# Mutants of a helical minibinder against CheW

The starting design was a 67-residue minibinder that rested its first and third helices against the chemotaxis protein CheW from Paenibacillus. All structures and changes in binding described here were predicted by computation, not observed in experiments.

Target sequence: MDTLQGEQFIELSVGSETCALRIKDIHEIIKMQGVTDIPFSKPTVKGVINLRGRIIPVMSLRNLLGMPDESYTKTSRIIIICRHEELIGLIVDKVNHITAYEEIHSPLSAAYEESSHGVFLGIASRGEQLIGILELEGLLGN

Starting design: ANFPSKEDKKAYIDALVRIAYEAAKIPGFTLEELLETYAEEGIKTSPKDISFLRAMFRITVHYLKNQ

In silico complex, binder last:
């Protein structure tokens, strides 16, 4: 039974919101680069990038979270995640820092109501601030 | 806000999430209505929770819409 205790997370910004991802799911973080558009792709898919010879699909985390896109800035980053040996890029507005959390709470609704995935892997607290740890499997549409 | 115990903090967070999830199932339910629901349930939210609650509710609505 794996827990989130002792893990490190990356805090990131999407719009005015702060979220977190498990560090162990992240392959690397790169600066924004040209994204080659793919005609007729899903709105969440922005296109592809060439990462050292690998063609990697790039998605907008804003769109995955139901937010409208905005122009990229100097703080925008692409977080490369690895899922089942596949690489996927996630565009975020800013990468804030890496941290561990003293307290992480599992969402009770996932335990009581449904067998389906929730949107959060856990909810961390830092002082009075609550931070959602995103459940990538649920967001990416298993 | 300070909580007497970890169990009390967990219960608070569980209530926030559960009520937001049920609200997100209702078409057209707004964040303002969600905040009113918390108050009606006797759950006193901190102003610092508003950013988290907005994100959580928006994400949950989007997730359920795309199931």
């Amino acid at each position: 039974m794996d827990t989130l205790q002792g893990e490190q997370f990356i805090e990131l910004s999407v719009g005015s919101e702060t979220c977190a991802l498990r560090i162990k799911d992240i392959h690397e973080i790169i600066k924004m680069q040209g994204v080659t558009d793919i005609p007729f792709s899903k709105p969440t898919v922005k296109g592809v990038i060439n990462l050292r010879g690998r063609i990697i699909p790039v998605m907008s985390l804003r769109n995955l979270l139901g937010m409208p896109d905005e122009s990229y800035t100097k703080t925008s980053r692409i977080i490369i995640i690895c899922r089942h040996e596949e690489l996927i890029g996630l565009i975020v507005d800013k990468v804030n820092h890496i941290t561990a959390y003293e307290e992480i709470h599992s969402p009770l609704s996932a335990a009581y109501e449904e067998s389906s995935h929730g949107v959060f892997l856990g909810i961390a607290s830092r002082g009075e601030q609550l931070i959602g740890i995103l459940e990538l499997e649920g967001l990416l549409g298993n | 806000a300070n909580f007497p115990s970890k169990e009390d903090k967990k219960a608070y967070i569980d209530a926030l999430v559960r009520i937001a999830y049920e609200a997100a199932k209702i078409p057209g339910f707004t964040l303002e209505e969600l905040l009113e629901t918390y108050a009606e349930e006797g759950i006193k939210t901190s102003p610092k929770d508003i950013s988290f609650l907005r994100a959580m509710f928006r994400i949950t609505v989007h997730y359920l819409k795309n199931q």

From binder helix 1, Lys9 formed a salt bridge with target Glu103, and Ile13 lay against target His105 and Leu130. Helix 3 presented Phe52, Met56 and Ile59 to a hydrophobic stretch of CheW that included Leu65, Val119, Phe120, Ile123 and Leu130. Around this stretch, binder Lys48 paired with target Glu128, and binder Arg54 and Arg58 with target Glu17. Binder His62 and Tyr63 hydrogen-bonded to the target backbone.

Each mutant was built on, and compared with, the best binder so far, called the baseline.

## 1. Lys48His

Lys48His left the modelled interface about as good as before, and the starting design remained the baseline. Histidine replaced the salt bridge to target Glu128 with a hydrogen bond, while binder Asp49 gained contact with target Leu130. The new interactions may have offset the lost charge pair.

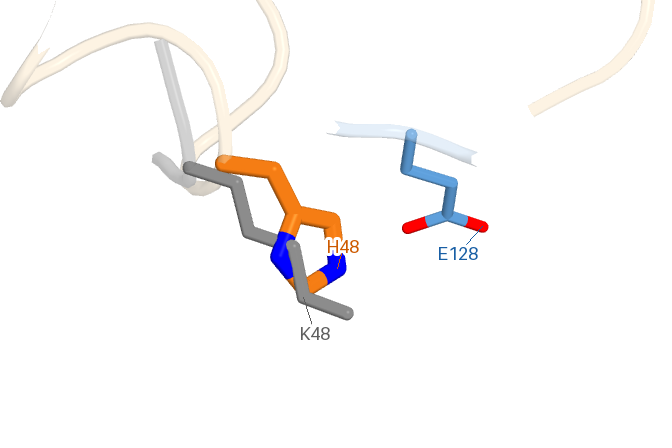
Lys48His beside target Glu128, with the old side chain in gray, the new one in orange and the target in blue. The close-ups each come from a single predicted structure, whose polar contacts are dashed; some don't hold up in repeat predictions, and the text doesn't count them.

## 2. Ile59Ala

Ile59Ala outperformed the starting design in silico and became the baseline. Isoleucine had touched target Leu65, Val119 and Phe120, whereas alanine reached only Leu65. Contacts also shifted elsewhere: binder Asp14 met target Pro107, and binder Val17 and Tyr21 met target Leu108, although losses included the salt bridge to target Glu128. A smaller side chain on helix 3 may have let the binder settle more comfortably.

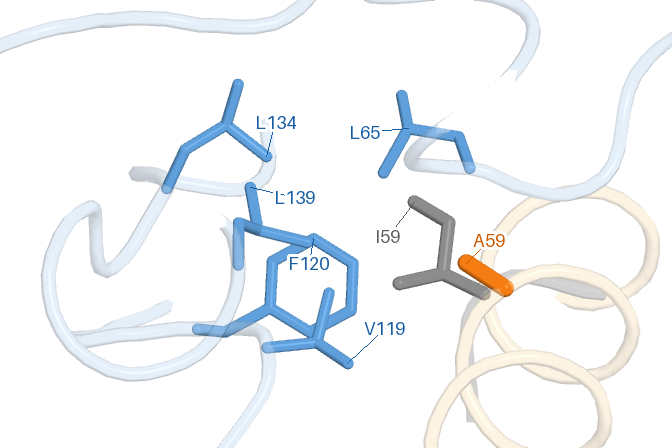
Ile59Ala among target Leu65, Val119 and Phe120.

## 3. Ala1Met

The predicted effect of Ala1Met was negative, so it was dropped. The N-terminal alanine had only grazed target Glu128, and methionine found no lasting partner. The recently gained helix 1 contacts with target Pro107 and Leu108 disappeared, but nothing at the mutated site explained why.

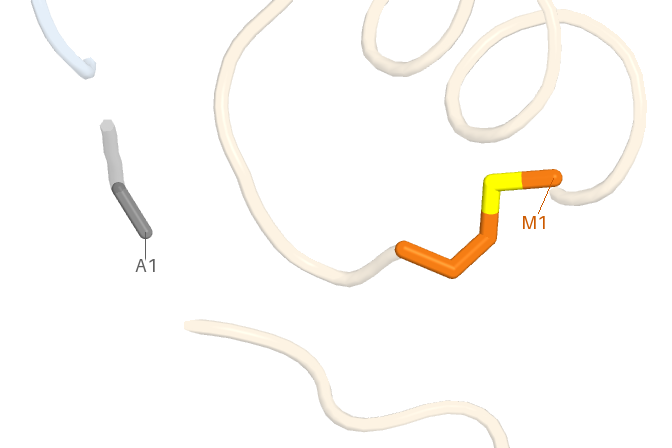
Ala1Met, with the old binder overlaid on the new pose and no target residue near enough to draw.

## 4. Ala55Leu

With Ala55Leu the modelled interface improved, and the mutation was carried forward alongside Ile59Ala. Alanine in the middle of helix 3 had touched only target Glu17. Leucine kept that contact and extended to target Leu65 and Phe120, probably burying nonpolar surface beyond the reach of a methyl group. Salt bridges formed from binder Lys48 and Arg54 to target Glu128 and Glu17, respectively, while helix 1 gave up some contact with target Pro107 and Leu108.

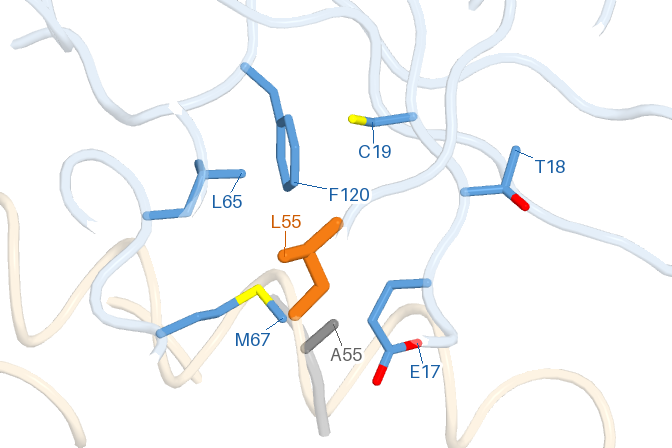
Ala55Leu with target Glu17, Cys19, Leu65 and Phe120.

## 5. His62Leu

His62Leu underperformed the baseline by a wide margin in silico and was rejected. Histidine, late in helix 3, had hydrogen-bonded to the backbone of target Asn63 and rested on Leu64, Leu65 and Gly66. Leucine still touched target Leu65 and Gly66, but its side chain could not form a hydrogen bond, and binder Ala59 lost contact with target Leu65. Covering polar backbone without offering it a partner was a plausible cost.

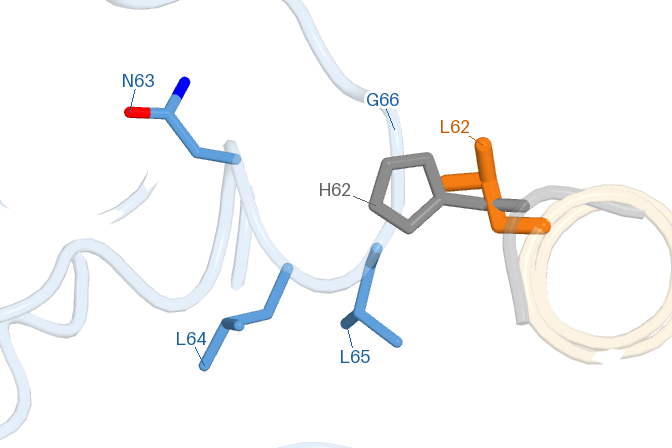
His62Leu next to target Asn63, Leu64, Leu65 and Gly66.

## 6. Arg54Lys

Arg54Lys had an essentially neutral predicted effect and was not kept. Arginine on helix 3 had formed a salt bridge with target Glu17, which lysine scarcely reached. This suggested that the direct pairing mattered little, at least while a positive charge stayed nearby.

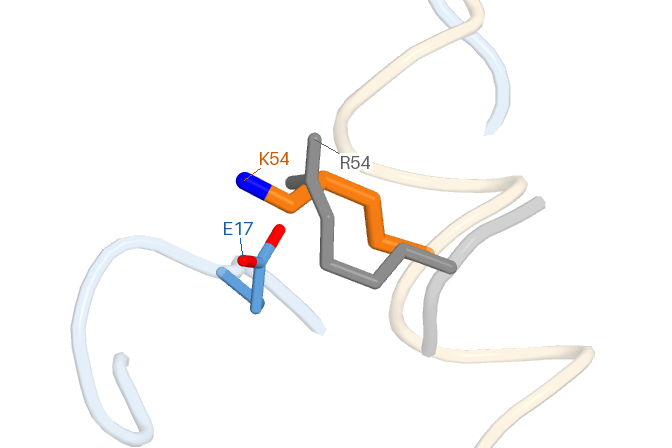
Arg54Lys near target Glu17.

## 7. Val17Ala

The modelled interface deteriorated with Val17Ala, and valine stayed. From helix 1, valine had leaned on target Pro107 and Ala111, whereas alanine made no persistent contact and was probably too short to span the gap. New contacts from binder Asp14 to target Leu108 and binder Tyr21 to target Ala111 apparently did not compensate.

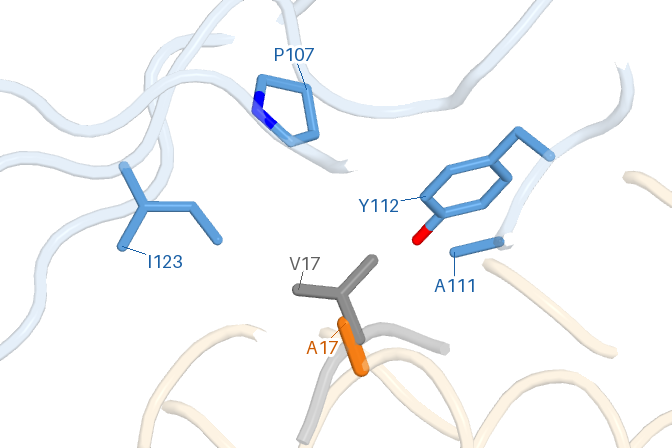
Val17Ala facing target Pro107, Ala111, Tyr112 and Ile123.

## 8. Ile13His

Ile13His had a strongly negative predicted effect and was discarded. Isoleucine on helix 1 had nestled among target His105, Ile123 and Leu130, and histidine retained only Leu130. Helix 3 also lost interactions, including that of binder Phe52 with target Phe120. A flat, polar ring seemed a poor substitute for a branched hydrocarbon in this largely nonpolar site.

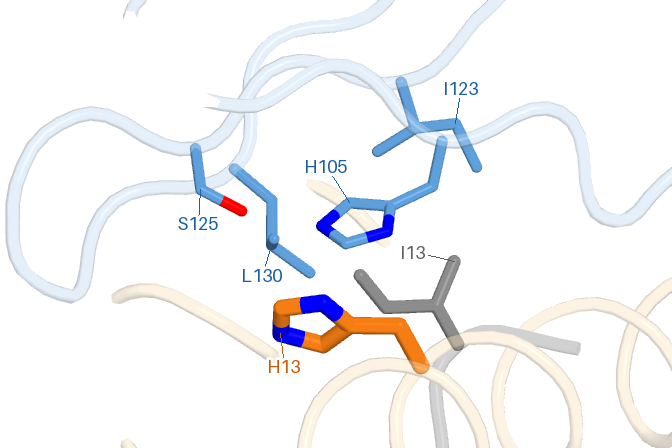
Ile13His amid target His105, Ile123, Ser125 and Leu130.

## 9. Tyr63Leu

Tyr63Leu performed on a par with the baseline in silico and was not adopted. Near the end of helix 3, leucine preserved packing against target Gly118 and Val119 but lost contact with Gly138 and the hydrogen bond to the His117 backbone. Binder Asp14 gained contact with target Leu108. The tyrosine's hydrogen bond therefore appeared dispensable.

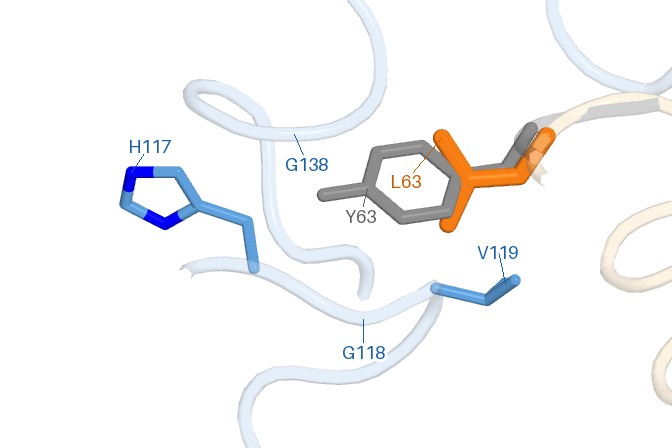
Tyr63Leu alongside target His117, Gly118, Val119 and Gly138.

## 10. Val17Trp

Val17Trp made no appreciable difference in silico, so the baseline stood. Tryptophan kept the contact with target Pro107 and lost the one with Ala111. Taken with the alanine mutant, this suggested that binder position 17 needed enough bulk to reach target Pro107, and that more brought no benefit.

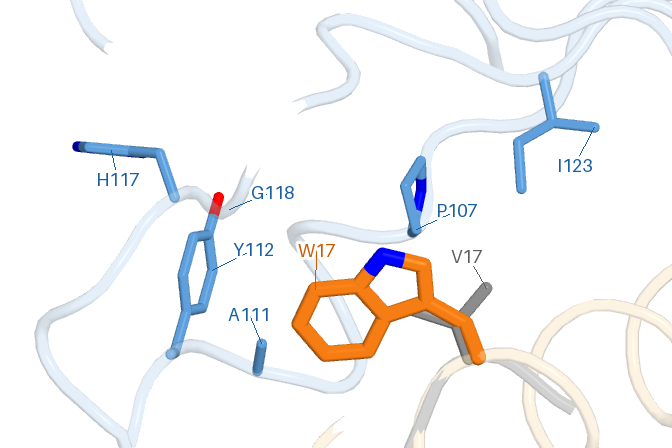
Val17Trp with target Pro107, Ala111, Tyr112 and their neighbours.

## 11. Phe52Val

With Phe52Val the modelled interface deteriorated sharply, and phenylalanine was retained. Its ring had projected from helix 3 onto target Phe120, Ile123 and Leu130. Valine touched target Leu130 and Ile131 but missed Phe120 and Ile123, and the salt bridge from binder Lys48 to target Glu128 was lost. The smaller residue probably left this hydrophobic site underfilled.

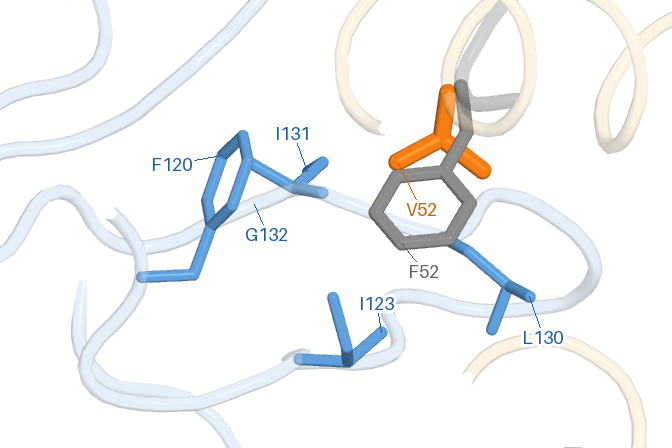
Phe52Val against target Phe120, Ile123, Leu130 and Ile131.

## 12. His62Ser

His62Ser roughly matched the baseline in silico and did not replace it. Serine gave up the ring's packing and its bond to target Asn63, but hydrogen-bonded to the backbone of target Leu64 instead. Leucine had kept much of the packing without a hydrogen bond and fared far worse, so a polar link to this backbone seemed more important than size.

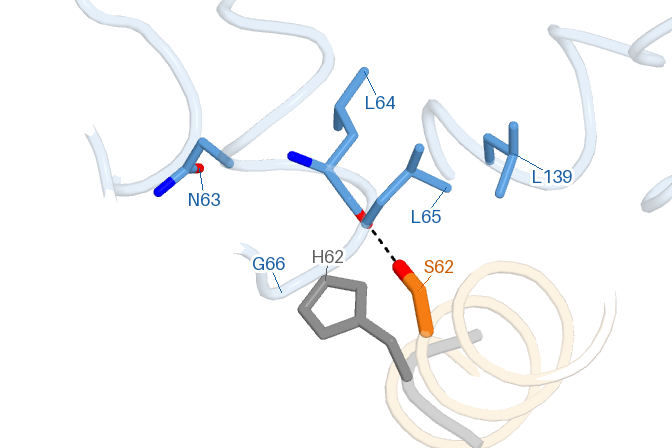
His62Ser beside target Asn63, Leu64, Leu65 and Gly66.

## 13. Lys44Glu

The predicted effect of Lys44Glu was negligible, and lysine stayed. Neither residue at this binder loop position made sustained contact with CheW, which probably explained why even a charge reversal was tolerated.

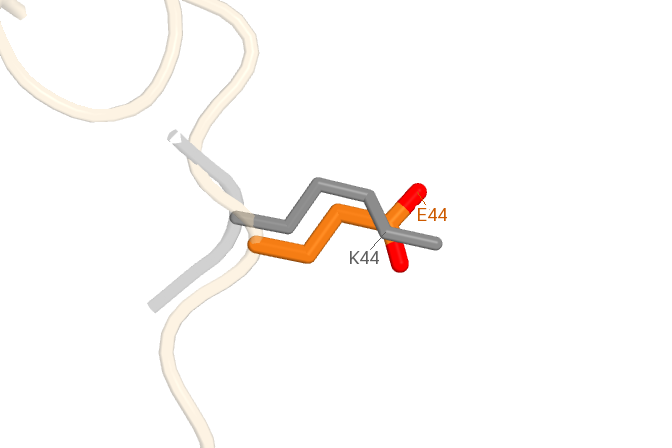
Lys44Glu, with no target residue close enough to be shown.

## 14. Asp49Val

Asp49Val improved the modelled interface and joined the baseline. Early in helix 3, aspartate had only brushed target Glu128 and Leu130, whereas valine sat against Leu130. Binder Lys48 gained contact with target Gln129, and binder Leu55 with target Cys19, although the salt bridge to target Glu128 and the contact between binder Phe52 and target Phe120 were lost. Valine plausibly helped by covering nonpolar surface and by removing a negative charge near a glutamate.

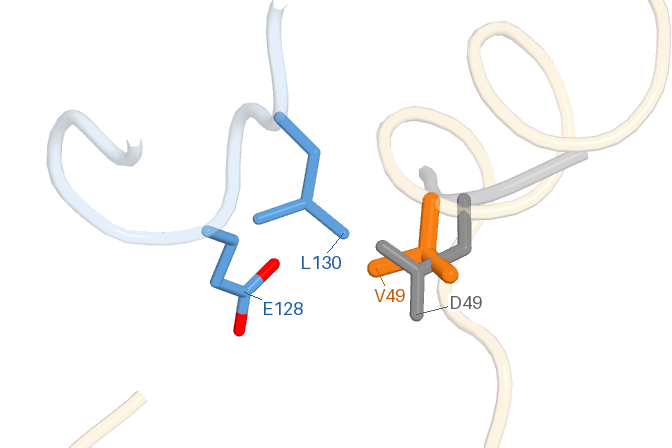
Asp49Val next to target Glu128 and Leu130.

## 15. Lys25Ile

Lys25Ile was about neutral in silico and was not carried forward. Neither side chain at this helix 1 position engaged the target consistently, so the added hydrophobicity seemed to have nothing to act on. Binder Leu55 lost contact with target Cys19 at no evident cost.

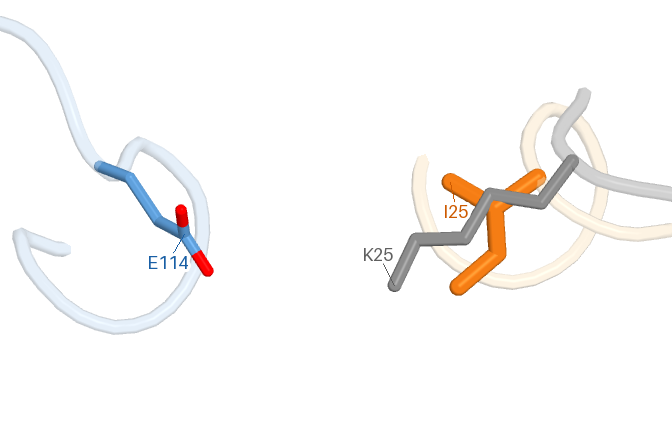
Lys25Ile in the vicinity of target Glu114.

## 16. Gln67Phe

Gln67Phe underperformed in silico, leaving the baseline unchanged. The binder's C-terminal residue had no stable contact with CheW before or after. Binder Leu55 again parted from target Cys19, but the same loss had been harmless with Lys25Ile, so the contacts did not account for the result.

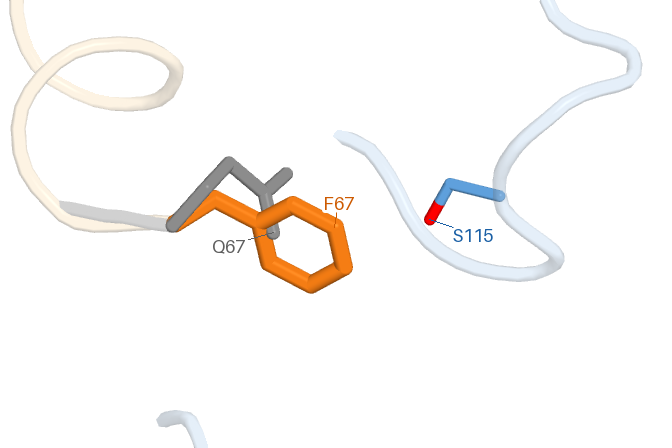
Gln67Phe near target Ser115.

## The final design

The best design was Asp49Val/Ala55Leu/Ile59Ala. It far outperformed the starting design in silico, and its interface was predicted with confidence.

Final design: ANFPSKEDKKAYIDALVRIAYEAAKIPGFTLEELLETYAEEGIKTSPKVISFLRLMFRATVHYLKNQ

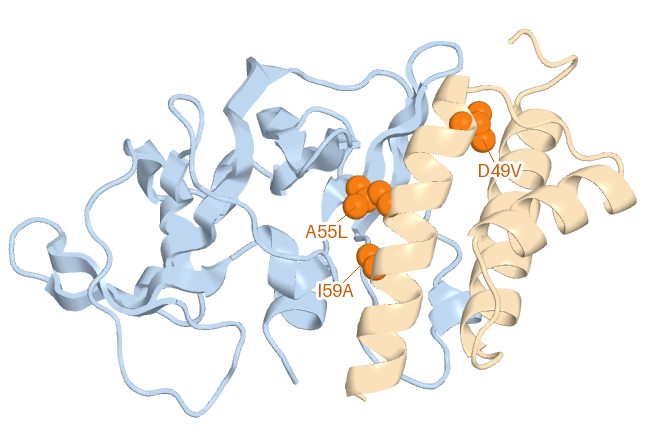
The whole final complex, with CheW in pale blue, the binder in pale orange and the side chains that differ from the start as orange spheres.

## What CheW wants from a binder

The predictions favored a hydrophobic core built on binder Ile13 and Phe52, set against target Ile123 and Leu130. Around it, they preferred nonpolar side chains sized to each site: valine at binder position 49, leucine at 55, a small alanine at 59, and something larger than alanine at 17. At binder position 62 they favored a side chain able to hydrogen-bond to the backbone of target Asn63 or Leu64, with histidine and serine both serving.

The individual salt bridges from binder positions 48 and 54 and the hydrogen bond from 63 appeared replaceable. The changes to avoid, according to the predictions, were a polar ring at binder position 13, shorter side chains at 17 or 52, a purely nonpolar residue at 62, and bulky hydrophobic residues at the termini, where they found no steady partner on the target.